The binder covered a mostly helical surface of a PAS domain S-box protein from Nostocales, where a hydrophobic patch is bordered by serines, charged side chains and a short loop.

Target sequence, possibly a single domain of the protein: MCLELEPSQNILQSGQNQTLKSVKIDAKILQSLQLMLRGDRVAFVELIECYLTETPRLVQDISTAITTQDAQTLLNTAHQLKSSSASVGAIALAQLCKVLEAQGCSSKLENSLELISQLYQEYEQVKTALEKELAKEIP

Starting design, a 64-residue minibinder: QERSELIRAAADEMQRYIDFKYERNGGKDEAKYDLLYFLLRLMRKTKDGRRARYFFDRIIDALA

The predicted pose of the binder on its target:
């Protein structure tokens, strides 16, 4: 499904660039994840570690797809990162991936280069926040 | 090998089941299905049958 809502670029605007360090992980989404896992700390850690292990490659693949103008790879990889980021509560990163997914779907990559820097910055902040969440699980 | 084949087969069946449910309900609960597909990926990556069964059961419970 390539149909996407065409949002304003508010997620890409100045407010988000200056406040990327605020709430990076939605606590209610993390709590819902932990409840679904029935409070199993090992499973929670496994899920977060899987995300942190996979995501650097997905971010790099998105960057490469943009610079080589590979719309199909951009679409598929952004979709995957959007989905996994939403699952761990990384809402701002998921929204950025939604924009990238739409550009891949429409094959309109002209604005995508500007998003690469934002993508790396957002992921680094998510990584830091998730590592703090993992530290809470160590007794 | 035999255990890995069984995990793969169970994950393939679960994939079909989640896809069936998502087609009928996914627009109403996108976040839930995002998580279910992530759990399925964890199930496929584990080599431990007890962990695979654990993730299988979590997906079944969430779809009930």
């Amino acid at each position: 499904m390539c149909l996407e809502l065409e949002p304003s670029q508010n997620i890409l605007q100045s407010g988000q660039n200056q406040t990327l360090k605020s709430v990076k992980i939605d606590a209610k989404i993390l709590q819902s994840l932990q409840l679904m896992l029935r409070g199993d700390r090992v499973a929670f850690v496994e899920l977060i570690e899987c995300y942190l292990t996979e995501t650097p490659r997905l971010v790099q693949d998105i960057s490469t797809a943009i610079t080589t103008q590979d719309a199909q790879t951009l679409l598929n990889t952004a979709h995957q990162l959007k989905s996994s980021s939403a699952s761990v509560g990384a809402i701002a990163l998921a929204q950025l991936c939604k924009v990238l997914e739409a550009q891949g779907c429409s094959s309109k990559l002209e604005n995508s280069l500007e998003l690469i820097s934002q993508l790396y910055q957002e992921y680094e902040q998510v990584k830091t926040a998730l590592e703090k969440e993992l530290a809470k699980e160590i007794p | 090998q035999e255990r890995s084949e069984l995990i793969r087969a169970a994950a393939d069946e679960m994939q079909r089941y989640i896809d069936f449910k998502y087609e009928r309900n996914g627009g109403k609960d996108e976040a839930k299905y995002d998580l279910l597909y992530f759990l399925l990926r964890l199930m496929r990556k584990t080599k431990d049958g007890r962990r695979a069964r654990y993730f299988f059961d979590r997906i079944i419970d969430a779809l009930a």

The binder faced this surface with its second and third helices. Each mutant was built on the best design so far, called the baseline, and compared with it. All structures and effects here are a structural model's predictions, plausible but never measured.

## Mutant 1: L39N

Binder L39, on helix 2, only grazed target M36, L37 and L47. With L39N, the complex was predicted to be less stable. The model could not place the mutant with confidence, so its contacts offered no explanation. A polar amide may be poorly suited to such hydrophobic surroundings. The starting design remained the baseline.

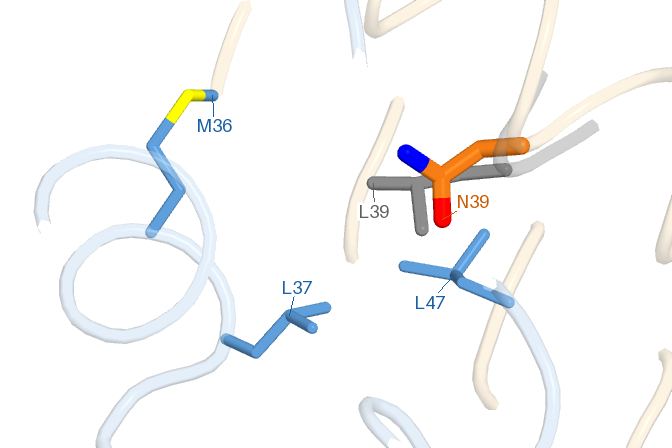
L39N beside target M36, L37 and L47, with the old side chain in gray, the new one in orange and target residues in blue. These views use one predicted model apiece and draw its polar contacts as dashes; the text follows the consensus of the predictions, so the two can differ.

## Mutant 2: L42T

Binder L42, also on helix 2, rested against target L47 and C50. Computationally, the binder carrying L42T bound far more favorably than the baseline. Threonine kept both contacts, while binder L36 and L39 settled against target M36 and binder F38 reached target V88. The smaller side chain probably let the helix seat more closely on the hydrophobic patch. L42T was carried forward.

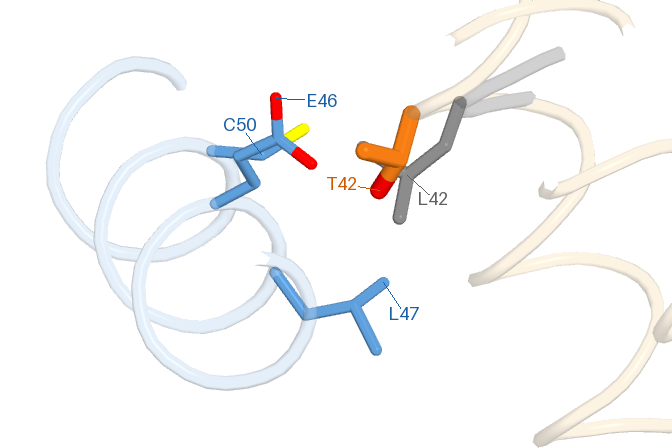
L42T with target E46, L47 and C50.

## Mutant 3: L39E

Binder L39 now lay against target M36 and L47. The predicted consequence of L39E for complex formation was a loss. Glutamate merely brushed target L37 and L47. Some contacts formed elsewhere, but binder L36 left target M36, and binder Y54 lost its hydrogen bond to the target L37 backbone. As with asparagine, a polar group seemed unwelcome among these nonpolar residues. The mutation was dropped.

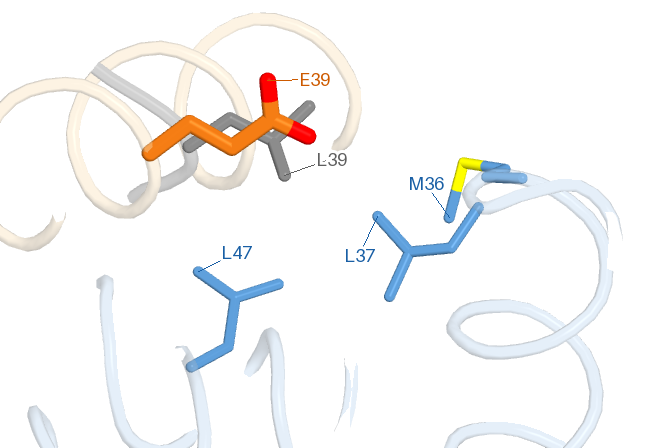
L39E with target M36, L37 and L47.

## Mutant 4: Y54F

On helix 3, binder Y54 hydrogen-bonded to target D40 and the backbone of target L37, and leaned on target D40 and A43. The Y54F variant showed much better predicted binding. Phenylalanine nestled against target L37, D40 and A43. Binder R51 gained a salt bridge to target D40 and contact with target V42, although binder L35 and L36 lost some packing. The hydroxyl's hydrogen bonds may not have repaid the cost of removing it from water. Y54F joined L42T in the baseline.

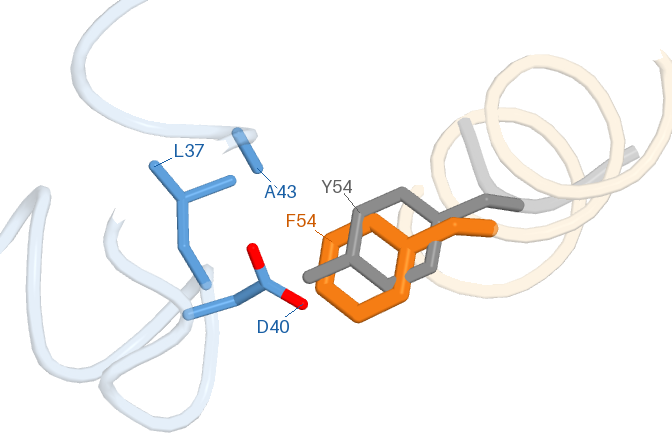
Y54F with target L37, D40 and A43.

## Mutant 5: L39M

In this baseline, binder L39 contacted target L47. As for L39M, the binder was expected to hold the target about as tightly as before. Methionine touched target M36 as well as L47, and binder L35 regained target L33. Staying hydrophobic probably explained why it was tolerated where asparagine and glutamate were not. Leucine was retained.

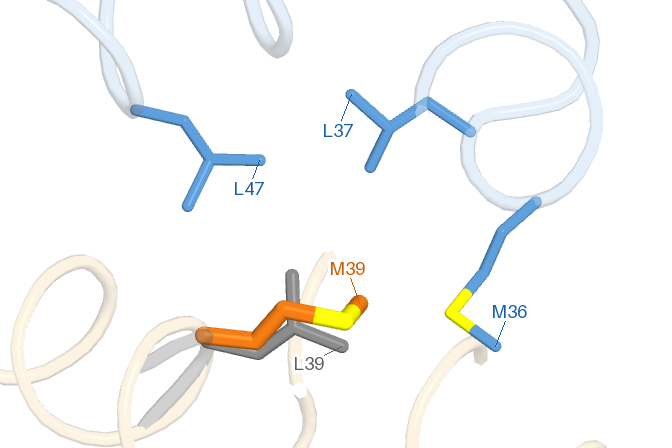
L39M with target M36, L37 and L47.

## Mutant 6: E30D and L35F

On helix 2, binder E30 formed a salt bridge with target K82, and binder L35 sat against target M36. With E30D and L35F together, the complex was predicted to be less stable. Aspartate made no lasting target contact, while phenylalanine touched target L33 and M36. The shorter acid may have fallen short of the lysine, or the ring may have fitted awkwardly; the pair could not be separated. Neither was kept.

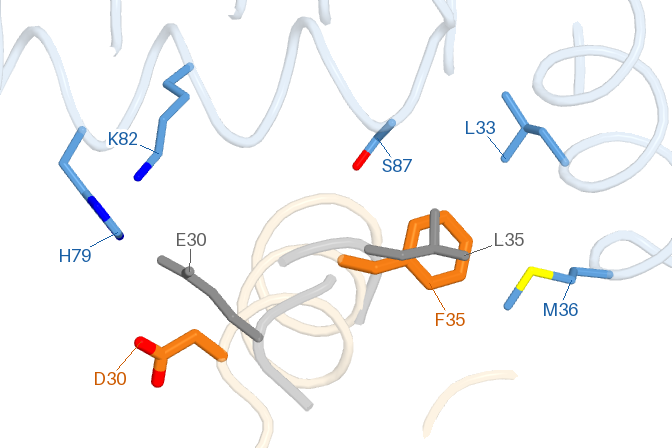
L35F and E30D with target L33, M36, H79, K82 and S87.

## Mutant 7: L35Y and R58Y

Binder L35 touched target M36, while binder R58, on helix 3, lay along target L37 and R38, close to the latter's like charge. Computationally, the binder carrying L35Y and R58Y bound far less favorably than the baseline. Binder Y35 met target L33 and M36 and made a backbone hydrogen bond to target S87. Binder Y58 touched target L37 and D40, hydrogen-bonding to the latter, but binder F54 lost its hold on target L37, D40 and A43. The ring at position 58 may have displaced it, though neither mutation was isolated. Both were dropped.

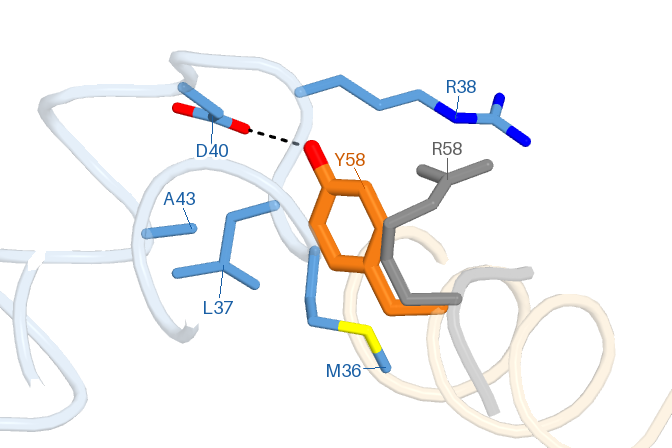
R58Y with target M36, L37, R38, D40 and A43.

## Mutant 8: F55K

Binder F55, on helix 3, covered target A43, E46 and L47. For F55K, the modelled effect on complex formation was a loss. Lysine formed a salt bridge with target E46 but gave up the ring's packing. Binder K45 also paired with target E54, while binder T42 left target E46. The new charge pairs apparently could not replace nonpolar coverage here, and the baseline stood.

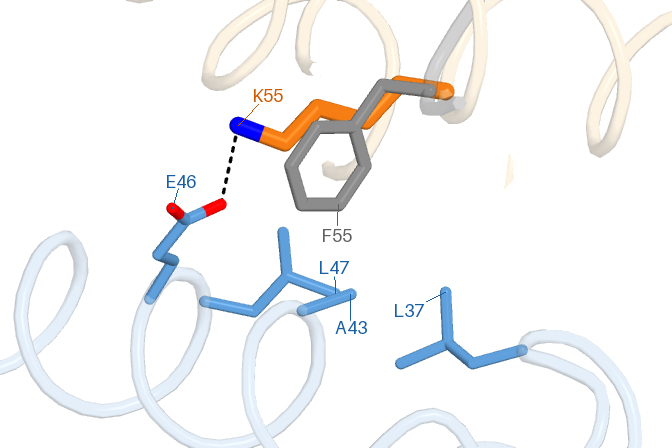
F55K with target L37, A43, E46 and L47.

## Mutant 9: D61Y

Late in helix 3, binder D61 formed a salt bridge with R38 in the target's loop. The D61Y variant showed essentially unchanged predicted binding. Tyrosine found no steady partner. Target M36 gained contact with binder A62 and a hydrogen bond from binder R58 to its backbone, but lost binder L35. The salt bridge may have been worth little, or these shifts may have offset its loss. Aspartate stayed.

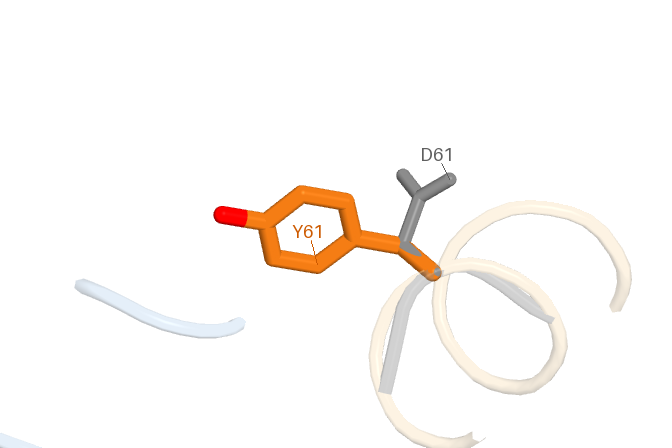
D61Y, with the old binder laid onto the new pose and no target residue near enough to draw.

## Mutant 10: R58Q

Binder R58 ran alongside target L37 and R38. As for R58Q, the binder was predicted to hold the target far more loosely. Glutamine touched target M36 instead of either former partner. Arginine's long reach along this stretch probably mattered more than any repulsion between the positive charges. The mutation was not kept.

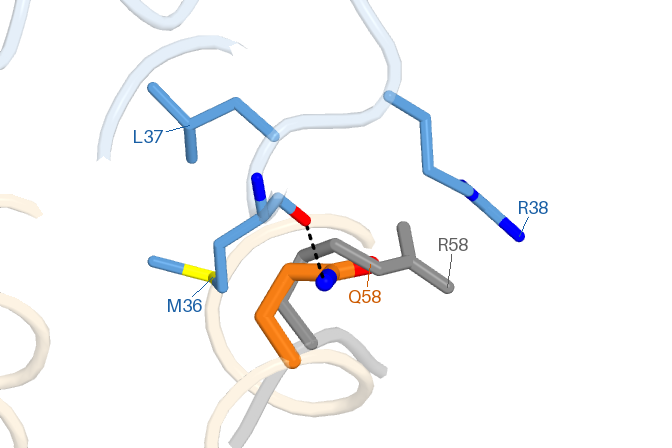
R58Q with target M36, L37 and R38.

## Mutant 11: F55P

The ring of binder F55 lay over target A43, E46 and L47. With F55P, the complex was expected to be far less stable. No reliable bound arrangement emerged, so there were no contacts to interpret. Proline removed the aromatic surface and, lacking a backbone amide hydrogen, probably disturbed helix 3 too. The baseline was unchanged.

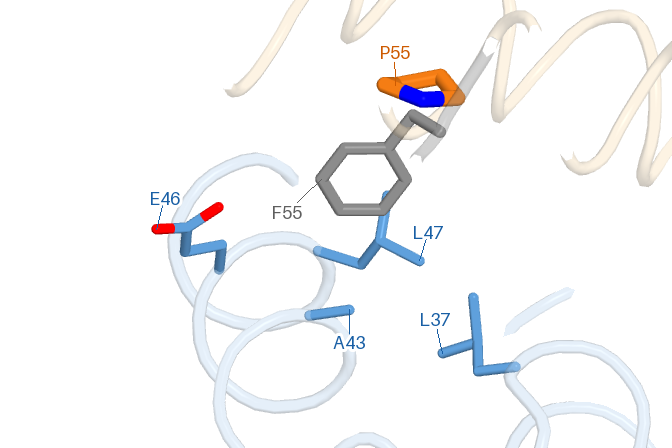
F55P with target L37, A43, E46 and L47.

## Mutant 12: R51Y

Binder R51, on helix 3, formed salt bridges with target D40 and E46 and lay against target V42, A43 and E46. Computationally, the binder carrying R51Y bound comparably to the baseline. Tyrosine hydrogen-bonded to target D40 and covered it along with target V42 and A43, while binder F55 reached target L37. These contacts plausibly made up for the lost salt bridges. Arginine was retained.

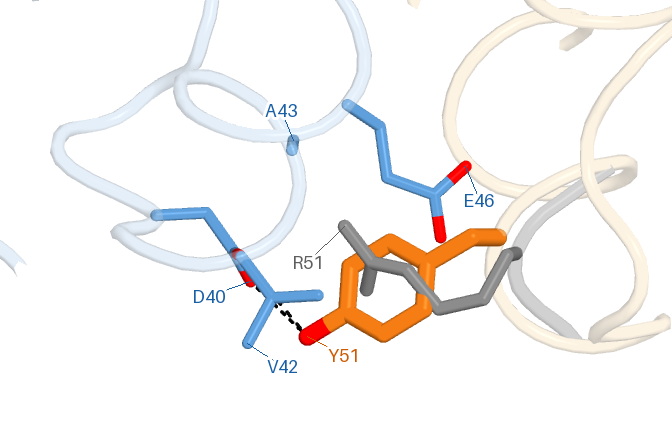
R51Y with target D40, V42, A43 and E46.

## Mutant 13: L35I and F55M

Binder L35 contacted target M36, and binder F55 contacted target A43, E46 and L47. The predicted consequence of L35I with F55M was a large loss in complex formation. Isoleucine touched target L33, M36 and S87, with a backbone hydrogen bond to the serine. Methionine kept target A43 and L47 but not E46, and binder R51 left target V42. Helix 2 gained other contacts too, so contacts alone did not explain the size of the loss, and neither mutation could be singled out. Both were discarded.

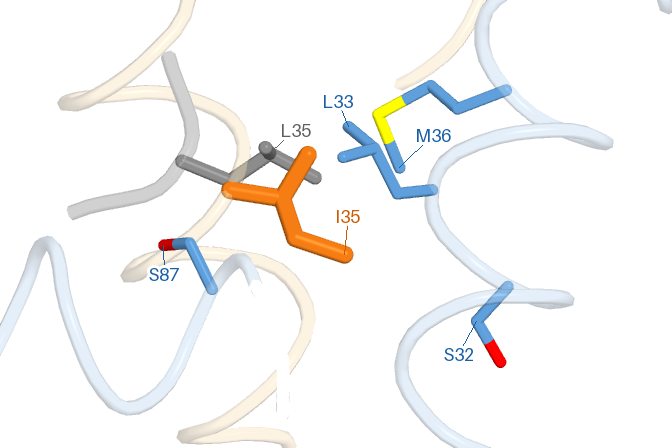
L35I with target S32, L33, M36 and S87.

## Mutant 14: F38L and T46L

Binder F38, on helix 2, sat among target L47, C50, Y51, S87 and V88, while binder T46, in the following loop, skimmed target E46. The variant with F38L and T46L showed better predicted binding. Binder L38 kept only target L47, binder L46 rested on target E46, and binder L35 gained packing and a backbone hydrogen bond with target S87. Less bulk at position 38 may have eased the helix inward, or the loop leucine may have added useful surface; their shares were unresolved. Both entered the baseline.

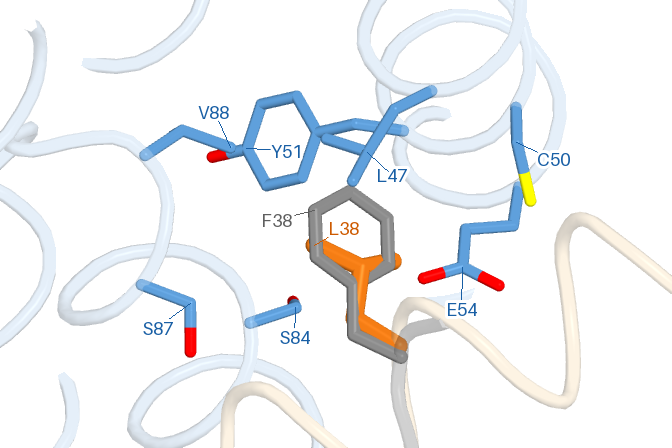
F38L with target L47, C50, Y51, E54, S84, S87 and V88.

## Mutant 15: L39M and A64Q

Binder L39 touched target L47, and the binder's terminal A64 had no persistent target contact. As for L39M with A64Q, modelled binding was about as tight as the baseline's. Methionine met target M36 instead, and glutamine stayed unengaged. Binder D34 gained a backbone hydrogen bond to target S87, and target L37 traded binder F54 for F55. These exchanges appeared to balance, and neither mutation was kept.

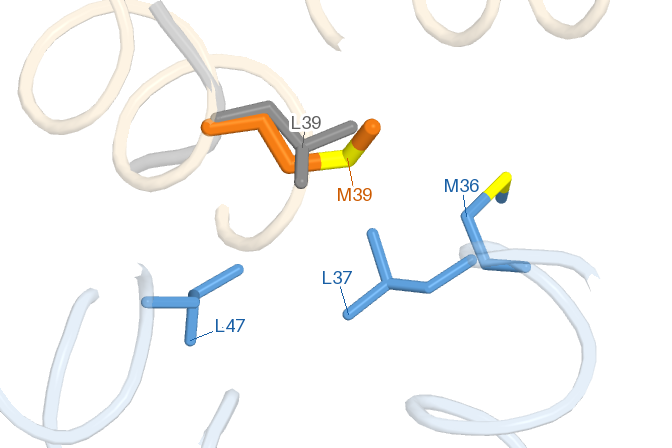
L39M near target M36, L37 and L47.

## Mutant 16: L39M

Binder L39, still against target L47, was this time mutated alone. With L39M, the complex was predicted to be about as stable as before. Methionine again moved to target M36, binder D34 hydrogen-bonded to target S87, and binder F55 reached target L37. The similar outcome suggested that A64Q had contributed little. The baseline stood.

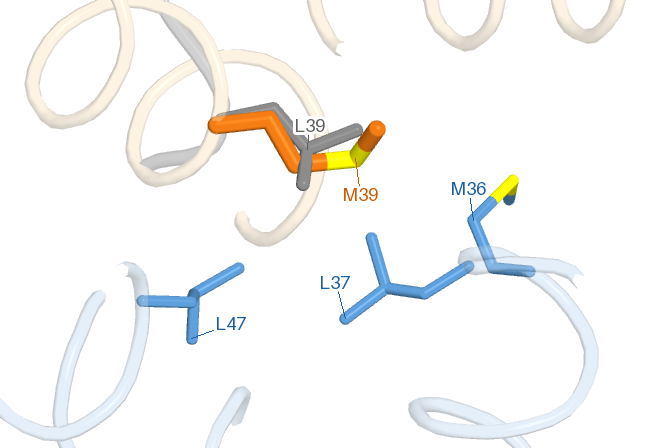
L39M alongside target M36, L37 and L47.

## The final design and the target's preferences

The best design was mutant 14, carrying F38L, L42T, T46L and Y54F. It was predicted to bind far better than the start, with a confidently modelled interface.

Final sequence: QERSELIRAAADEMQRYIDFKYERNGGKDEAKYDLLYLLLRTMRKLKDGRRARFFFDRIIDALA

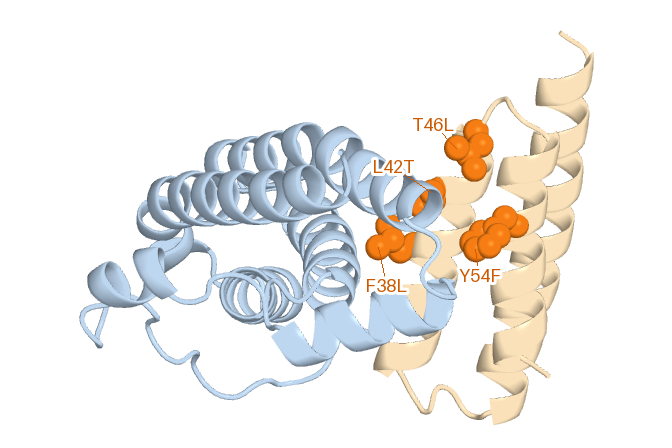
The whole final complex, with the target in pale blue, the binder in pale orange and side chains that differ from the start as orange spheres.

The predictions favor a compact, mostly nonpolar face on helix 2. Binder L35 covers target L33, M36 and S87, binder L38 and L39 meet target L47, and a small threonine at position 42 fits against target L47 and C50. Position 39 accepts leucine or methionine. Leucines at 38 and 46 are supported only as a pair.

On helix 3, they favor phenylalanines at 54 and 55, together spanning target L37, A43 and L47, and arginine at 58 despite nearby target R38. At the rim, binder E30, R41, R51 and D61 meet opposite charges, although 51 and 61 each tolerated tyrosine.

The predictions argue against asparagine or glutamate at binder position 39, lysine or proline at 55, and glutamine at 58. Replacements for binder L35 fared poorly, but were only tried with other mutations. On this surface, well-fitted hydrophobic packing appears to matter more than added hydrogen bonds or salt bridges.